User: The target is a PepSY domain-containing protein from Shouchella.

Target sequence: MKKLQVTLASTFMVMALMACNQDNNGNNDNAPEQEADLGTEQGQGADSSEDLNNADIQVDMETAVSEFENAYPDASISSIELEAERGTWQYEIQGLDDEKEYEIIVDAKTQEVTKEREEALDANDAGGVERQEDALDMDNIIDPQEAVDIALSEAEGAISSWKLEKDDQVTYYEVTVTNAGNDYDIKLDATNGEVLGTDRDD

Starting minibinder: LEEQLARIKAEMIRLYYEAKKIKKKIKQVFKNVPPDGEAKAKAEKEIAELKEEYRLVYKELRRARRKYKKLKLKIAALQ

Computed backbone of the complex, before any changes:
Amino acid sequence: MKKLQVTLASTFMVMALMACNQDNNGNNDNAPEQEADLGTEQGQGADSSEDLNNADIQVDMETAVSEFENAYPDASISSIELEAERGTWQYEIQGLDDEKEYEIIVDAKTQEVTKEREEALDANDAGGVERQEDALDMDNIIDPQEAVDIALSEAEGAISSWKLEKDDQVTYYEVTVTNAGNDYDIKLDATNGEVLGTDRDD
Amino acid sequence: LEEQLARIKAEMIRLYYEAKKIKKKIKQVFKNVPPDGEAKAKAEKEIAELKEEYRLVYKELRRARRKYKKLKLKIAALQ
Repeated sequence: MKKLQVTLASTFMVMALMACNQDNNGNNDNAPEQEADLGTEQGQGADSSEDLNNADIQVDMETAVSEFENAYPDASISSIELEAERGTWQYEIQGLDDEKEYEIIVDAKTQEVTKEREEALDANDAGGVERQEDALDMDNIIDPQEAVDIALSEAEGAISSWKLEKDDQVTYYEVTVTNAGNDYDIKLDATNGEVLGTDRDD
Repeated sequence: LEEQLARIKAEMIRLYYEAKKIKKKIKQVFKNVPPDGEAKAKAEKEIAELKEEYRLVYKELRRARRKYKKLKLKIAALQ
């Protein structure tokens, strides 16, 4: 037989190489205070509107998904990202059918929907090829809040975004935690919360 | 075949880092958007161009991931 895990290892190696490739001007690891699990309220370079745990989120993921399904009822969702854009939190939802790919933006407070993009798939990706590979199975995944909680057990800081997508048959969350100007990306299996890897920006 | 696998993996790594760099640039431009007219419009155009560049790079990354998986399965089937 063959060595498996190359799929997950490949993903982790990309993440690890990014961590090793930094020009680190890191200060001491001496986070001065707050032993508590409260998240970092004195997080350097992040204000409260840039931390998801302090954000005024009125729209949950399921509602945002419903907006995509209303806009494109025959398409499959391939990725969901929640992030702040200039202090305004929004979902960016991508999906596709056999012929085209689509993107909508859903304001996470007002639920306002913008159809951001529609474009034809390249010939090699059409006919269900990319759809089969990228469509998310939204059944049996952990809630985004659970993914955030797991990420905060790995790194302290403000939650600046999370992304849900699939690579090599694994549906995963990638949660970005920002601390003292550094971004830490925690990748975890969306079905069981297992940490698949971590990466720090350079 | 193994040489091809390594080449695709290197391309995946390059694309991943390129995408992260673009995303970081987008965040930086957002933080410095001027409050007024012409300079603001120019910054918003730059953000839109960077977002399109990010989208294209990430699309290439997804394509490379699929090629990598397909080749891995082919190699496994030959063993």

Model: All structures and binding changes described here are computational predictions, not observations.

User: The first step makes K9F and M12K in the binder's first helix. K9 only grazes target S10 and M13, and M12 has no lasting contact. What happens?

Model: Computed binding goes up, and both mutations are carried forward. F9 has no steady partner, but K12 forms a salt bridge with target D167. The binder shifts, bringing its K69 against target Q169 and its R66 away from target E130. The new charge pair is a plausible cause, though neither mutation is tested alone.

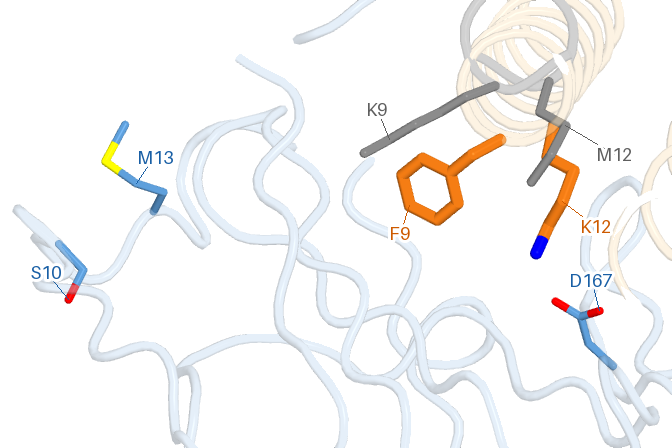
K9F and M12K near target S10, M13 and D167, with old side chains gray, new ones orange and target residues blue. In every panel, a dashed line is a polar contact in that particular model; only those that persist from model to model count as bonds in the text.

User: What about P35N in the loop with R62K in helix 2? P35 has no target partner, while R62 forms salt bridges with target E101 and E130.

Model: The pair is predicted to be harmless, but is not kept. N35 stays free, K62 only skims target S78, Q94, E130 and D134, and binder K12 loses its bridge. These charge pairs may be less essential than they look.

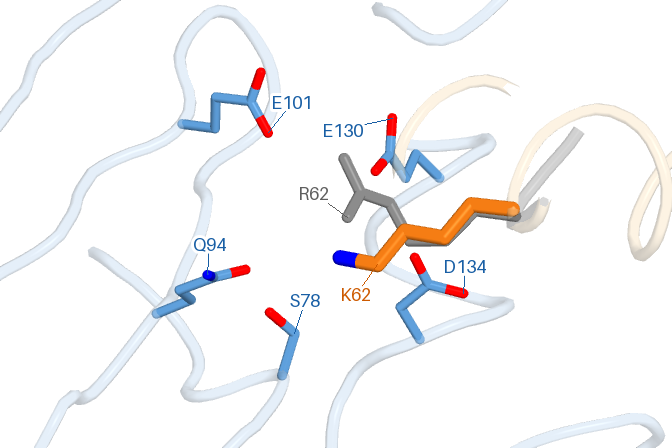
R62K with target S78, Q94, E101, E130 and D134.

User: And P35N with F9L in helix 1? Neither old residue holds on to the target.

Model: Computed binding is about level, so the best design so far stands. L9 brushes target S10, N35 remains free, and binder Y16 stops packing against target E174. Neither mutated position seems to contribute much.

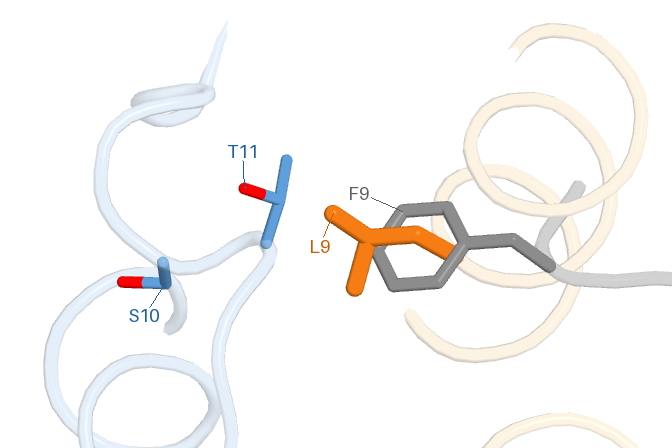
F9L near target S10 and T11.

User: Next are K59L and R66K in helix 2. K59 pairs with target E119, while R66 pairs with target D125 and rests against E133.

Model: This variant is inferior by the score and is dropped. L59 has no stable contact, K66 bridges to target D125 and E130, and binder Y58 loses its packing on target E165. Removing a positive charge or arginine's broad, flat end could hurt on this acidic surface, but the effects cannot be separated.

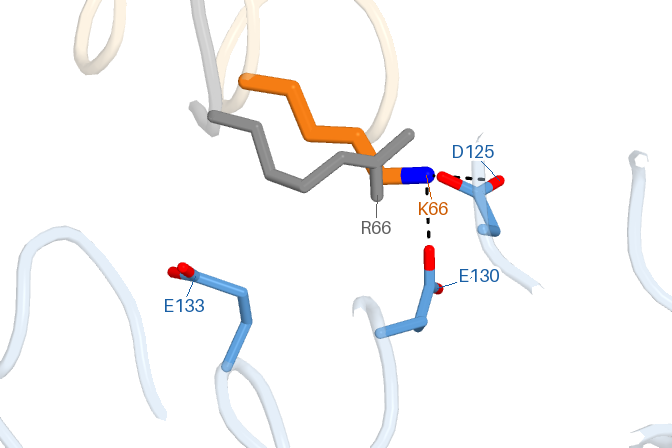
R66K with target D125, E130 and E133.

User: How do F30H in helix 1 and P34E in the loop fare? F30 lies against target E85 and R86, and P34 has no partner.

Model: They roughly tie with the best design so far, which stays. H30 keeps the packing and hydrogen-bonds to both residues, while binder E34 is free. The new bonds may only repay the cost of taking polar groups out of water.

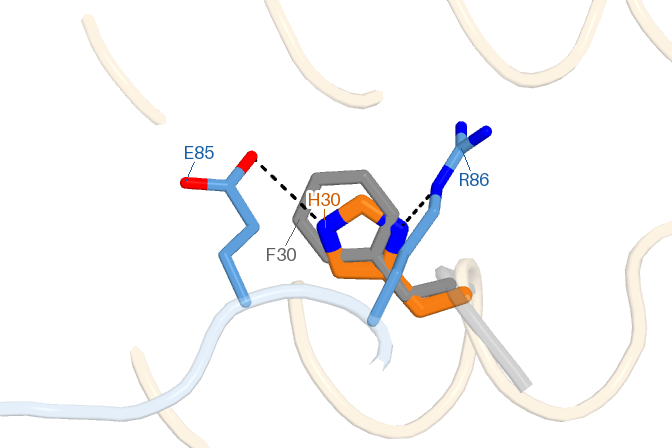
F30H beside target E85 and R86, with the old binder overlaid on the new pose.

User: What about K23G in helix 1 with E52D in helix 2? K23 bridges to target E81 and E83, and E52 has no lasting contact.

Model: Computed binding goes down, so neither is kept. Neither new residue engages the target. Glycine removes the charge facing two glutamates and can loosen a helix, making it the likelier cause, although aspartate also suits helices less well than glutamate.

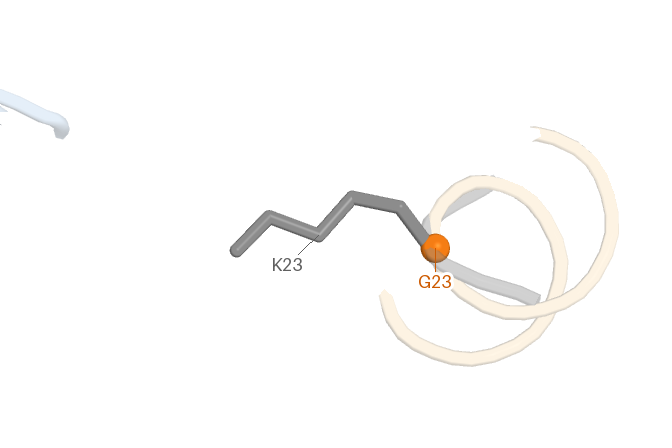
K23G with the old binder overlaid on the new pose and no target residue near enough to draw.

User: Now take N32I in helix 1 and R63T in helix 2. N32 has no partner, and R63 pairs with target D122.

Model: The prediction is essentially unchanged, and the pair is left behind. Neither new side chain holds the target, but in the shifted pose binder K24 packs against target D202 and hydrogen-bonds to its backbone. That may offset the lost bridge.

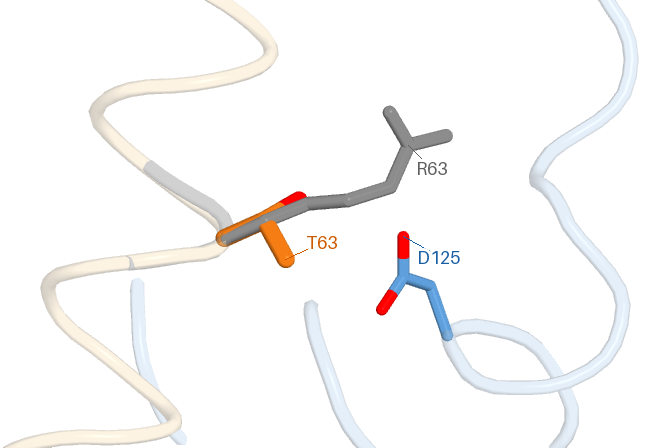
R63T near target D125, with the old binder superimposed on the new pose.

User: What do K12H and K24T do in helix 1? The lysines bridge to target D167 and D201, respectively.

Model: Together they are predicted to be harmful and are discarded. H12 now lies against target M13 and T24 against target D202. Binder K27 gains a bridge to target D183, but binder Y16 and K69 lose packing. Giving up both charges beside aspartates probably hurts, though each mutation's share is unknown.

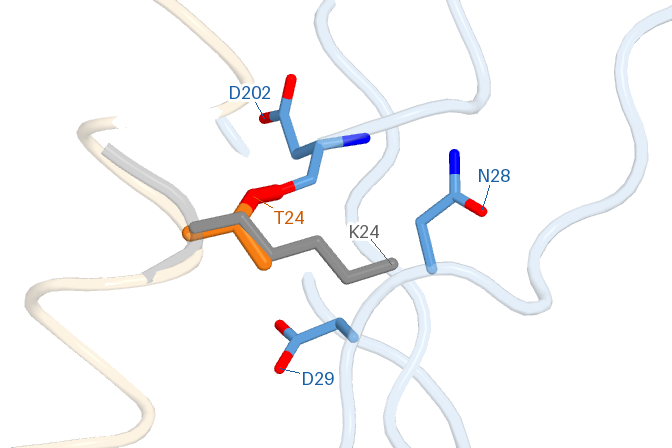
K24T with target N28, D29 and D202, the old binder overlaid on the new pose.

User: And V33A alone? This loop valine leans on target R86.

Model: Computed binding holds steady, and V33 stays. Alanine loses that contact, while binder Y16 meets target K187 and binder K27 pairs with target D183. The loop contact appears dispensable.

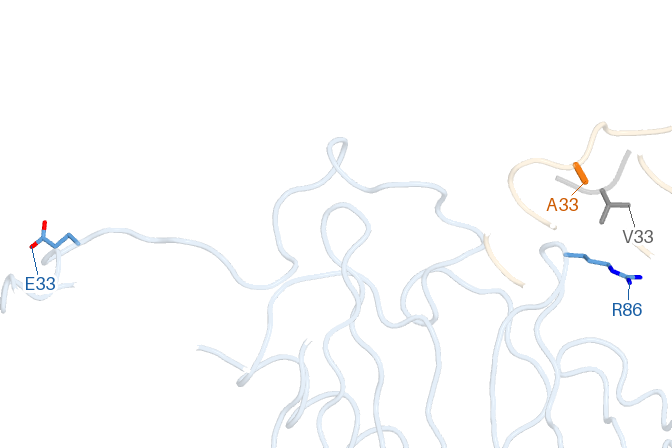
V33A with target E33 and R86.

User: The next step combines K20N in helix 1 with K40Y in helix 2. K20 bridges to target D185 and D199, and K40 has no partner.

Model: It is neither superior nor inferior by the score, and is not adopted. N20 hydrogen-bonds to target D185 and Y40 to target R86, perhaps compensating for the lost salt bridges.

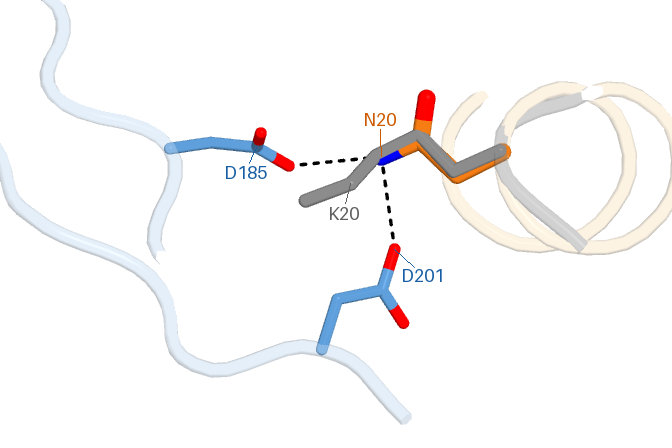
K20N near target D185 and D201, with the old binder laid over the new pose.

User: What about F30L alone, where the helix 1 ring lies against target E85 and R86?

Model: It is predicted to be helpful and joins the best design so far. L30 packs against the same residues, and the pose adjusts so that binder R66 meets target E130. That contact also appears in the F30H variant without benefit, so it is an unlikely explanation by itself. Leucine may simply fit here better than either ring.

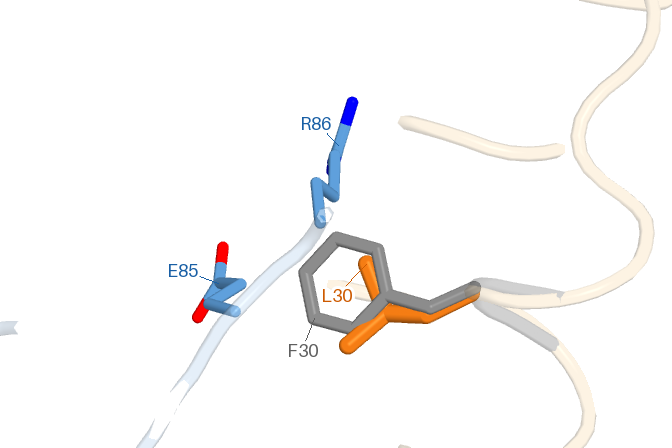
F30L beside target E85 and R86, with the old binder overlaid on the new pose.

User: On that design, what do F9L and Y17F do in helix 1? F9 is free, while Y17 packs against target D199 and hydrogen-bonds to it.

Model: Computed binding hardly moves, and neither is retained. L9 is also free. F17 loses the hydrogen bond but packs against target V14 and D199, suggesting that the hydroxyl is not essential.

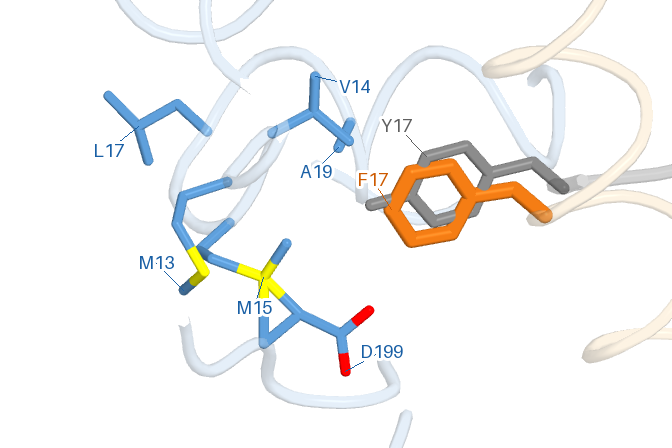
Y17F with nearby target residues, including M13, V14 and D199.

User: How about K69H and K70Q in helix 2? K69 lies against target E133 and Q169 and forms a salt bridge with E133, while K70 has no steady contact.

Model: The variant is superior by the score, and both are carried forward. H69 keeps the packing and hydrogen-bonds to both residues, and Q70 hydrogen-bonds to target E133. Binder R63, R66 and K72 gain contacts with target D125, V129 and D168, respectively, while binder R62 loses its bridge to target E130. The wider polar network may explain the gain, which belongs to the pair.

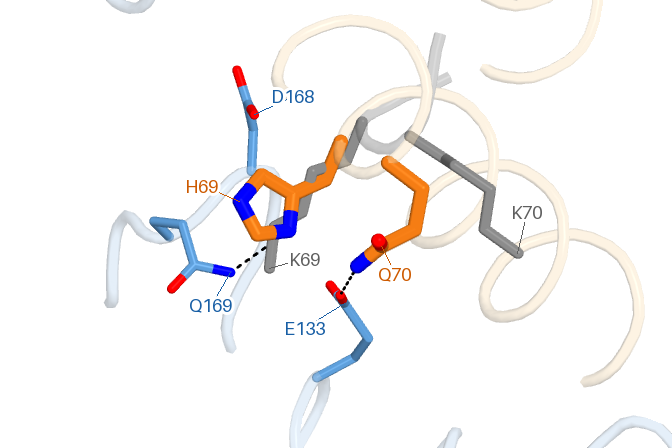
K69H and K70Q with target E133, D168 and Q169.

User: What follows from R63H? This helix 2 arginine now bridges to target D122 and D125.

Model: It is predicted to be harmless, with no gain, so R63 stays. H63 packs against and hydrogen-bonds to target D125, while binder K59 trades target E101 for D122. The neighboring lysine may cover for the missing charge.

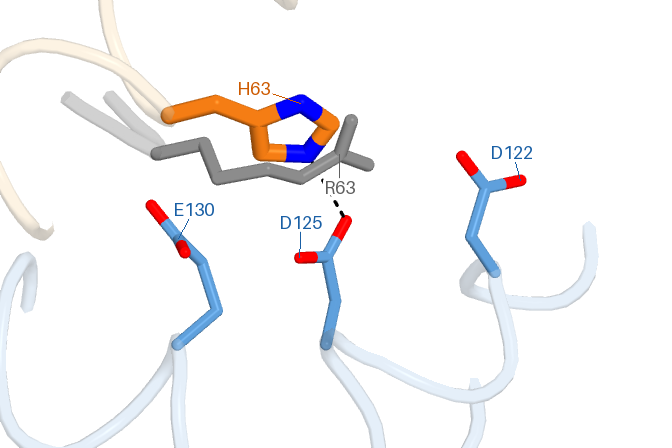
R63H with target D122, D125 and E130.

User: And R55F with K59I, also in helix 2? R55 pairs with target E119 but presses against the like-charged target R117. K59 bridges to target E101 and E119.

Model: Computed binding stays about the same, leaving the best design so far in place. F55 lies against target E101, R117 and E119, and I59 scarcely reaches E101. Binder Y54 replaces Y58 in hydrogen-bonding to target K163. Added packing and relief from repulsion may balance the lost bridges.

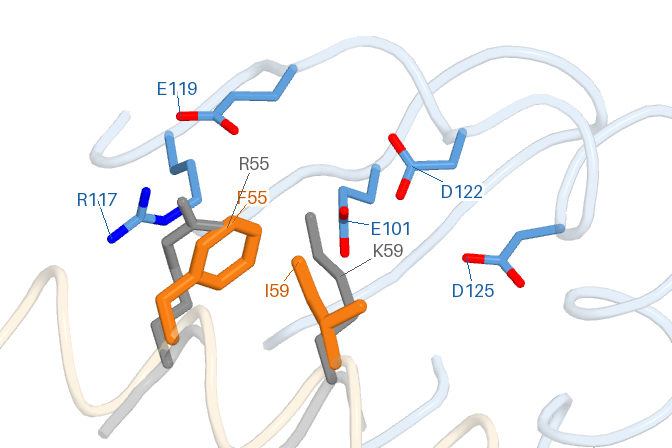
R55F and K59I with target E101, R117, E119, D122 and D125.

User: What about Y17M in helix 1 with R65G in helix 2? Y17 packs against and hydrogen-bonds to target D199. R65 bridges to target E165 and D167 and hydrogen-bonds to Y172.

Model: The result is about even by the score, and neither is kept. M17 only grazes target D199, as G65 does target D167. Binder R62 gains packing on target E165 and binder R66 a bridge to target D134, but the contacts do not fully explain why so much can be lost.

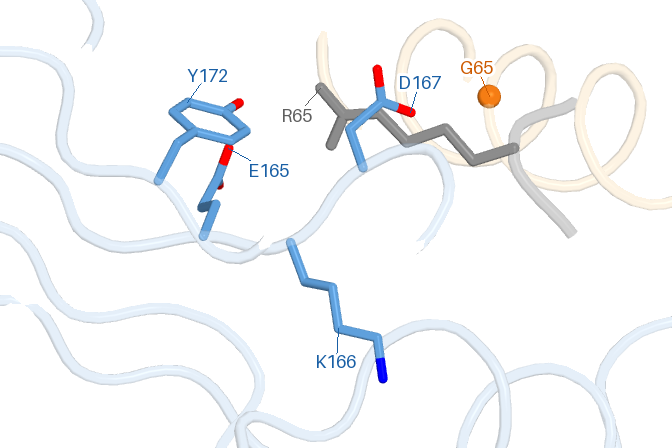
R65G with target E165, K166, D167 and Y172.

User: Which design ranks highest overall?

Model: The one carrying K9F, M12K, F30L, K69H and K70Q. It is far superior to the start by the score, and its interface is predicted with confidence.

Its sequence: LEEQLARIFAEKIRLYYEAKKIKKKIKQVLKNVPPDGEAKAKAEKEIAELKEEYRLVYKELRRARRKYHQLKLKIAALQ

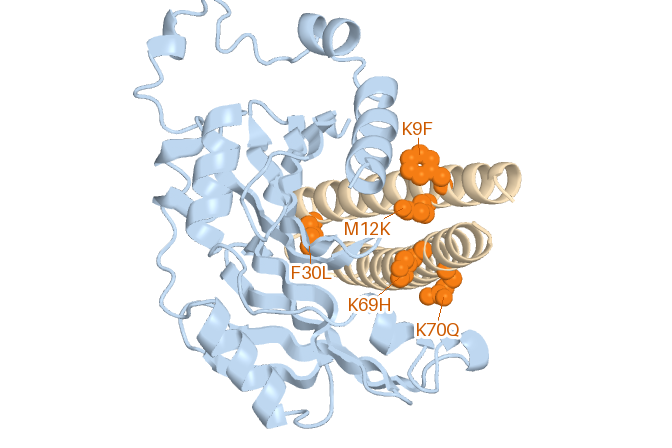
The final complex, with the target pale blue, the binder pale orange and side chains that differ from the start as orange spheres.

User: What does this target want from a binder?

Model: The predictions favor two helices that present positive side chains to a largely acidic surface. On helix 1, binder K12 pairs with target D167, K20 with D185 and D199, and K23 with E81 and E83, while K24 reaches the backbone of D202. On helix 2, binder K59 pairs with target E101 and E119, and R66 with D125 and E130.

Uncharged side chains complete the modelled interface. Binder Y16 and Y58 pack and hydrogen-bond at target E174 and at K163 and E165, respectively. Leucine is favored over phenylalanine at binder position 30, and histidine with glutamine over lysines at 69 and 70, beside target E133 and Q169.

The combinations to avoid are K23G with E52D, K12H with K24T, and K59L with R66K, each of which removes a salt-bridging lysine and lowers computed binding. Not every bridge is needed, however: variants changing binder positions 20, 55, 59, 62, 63 and 65 can come out level, often with new contacts forming elsewhere.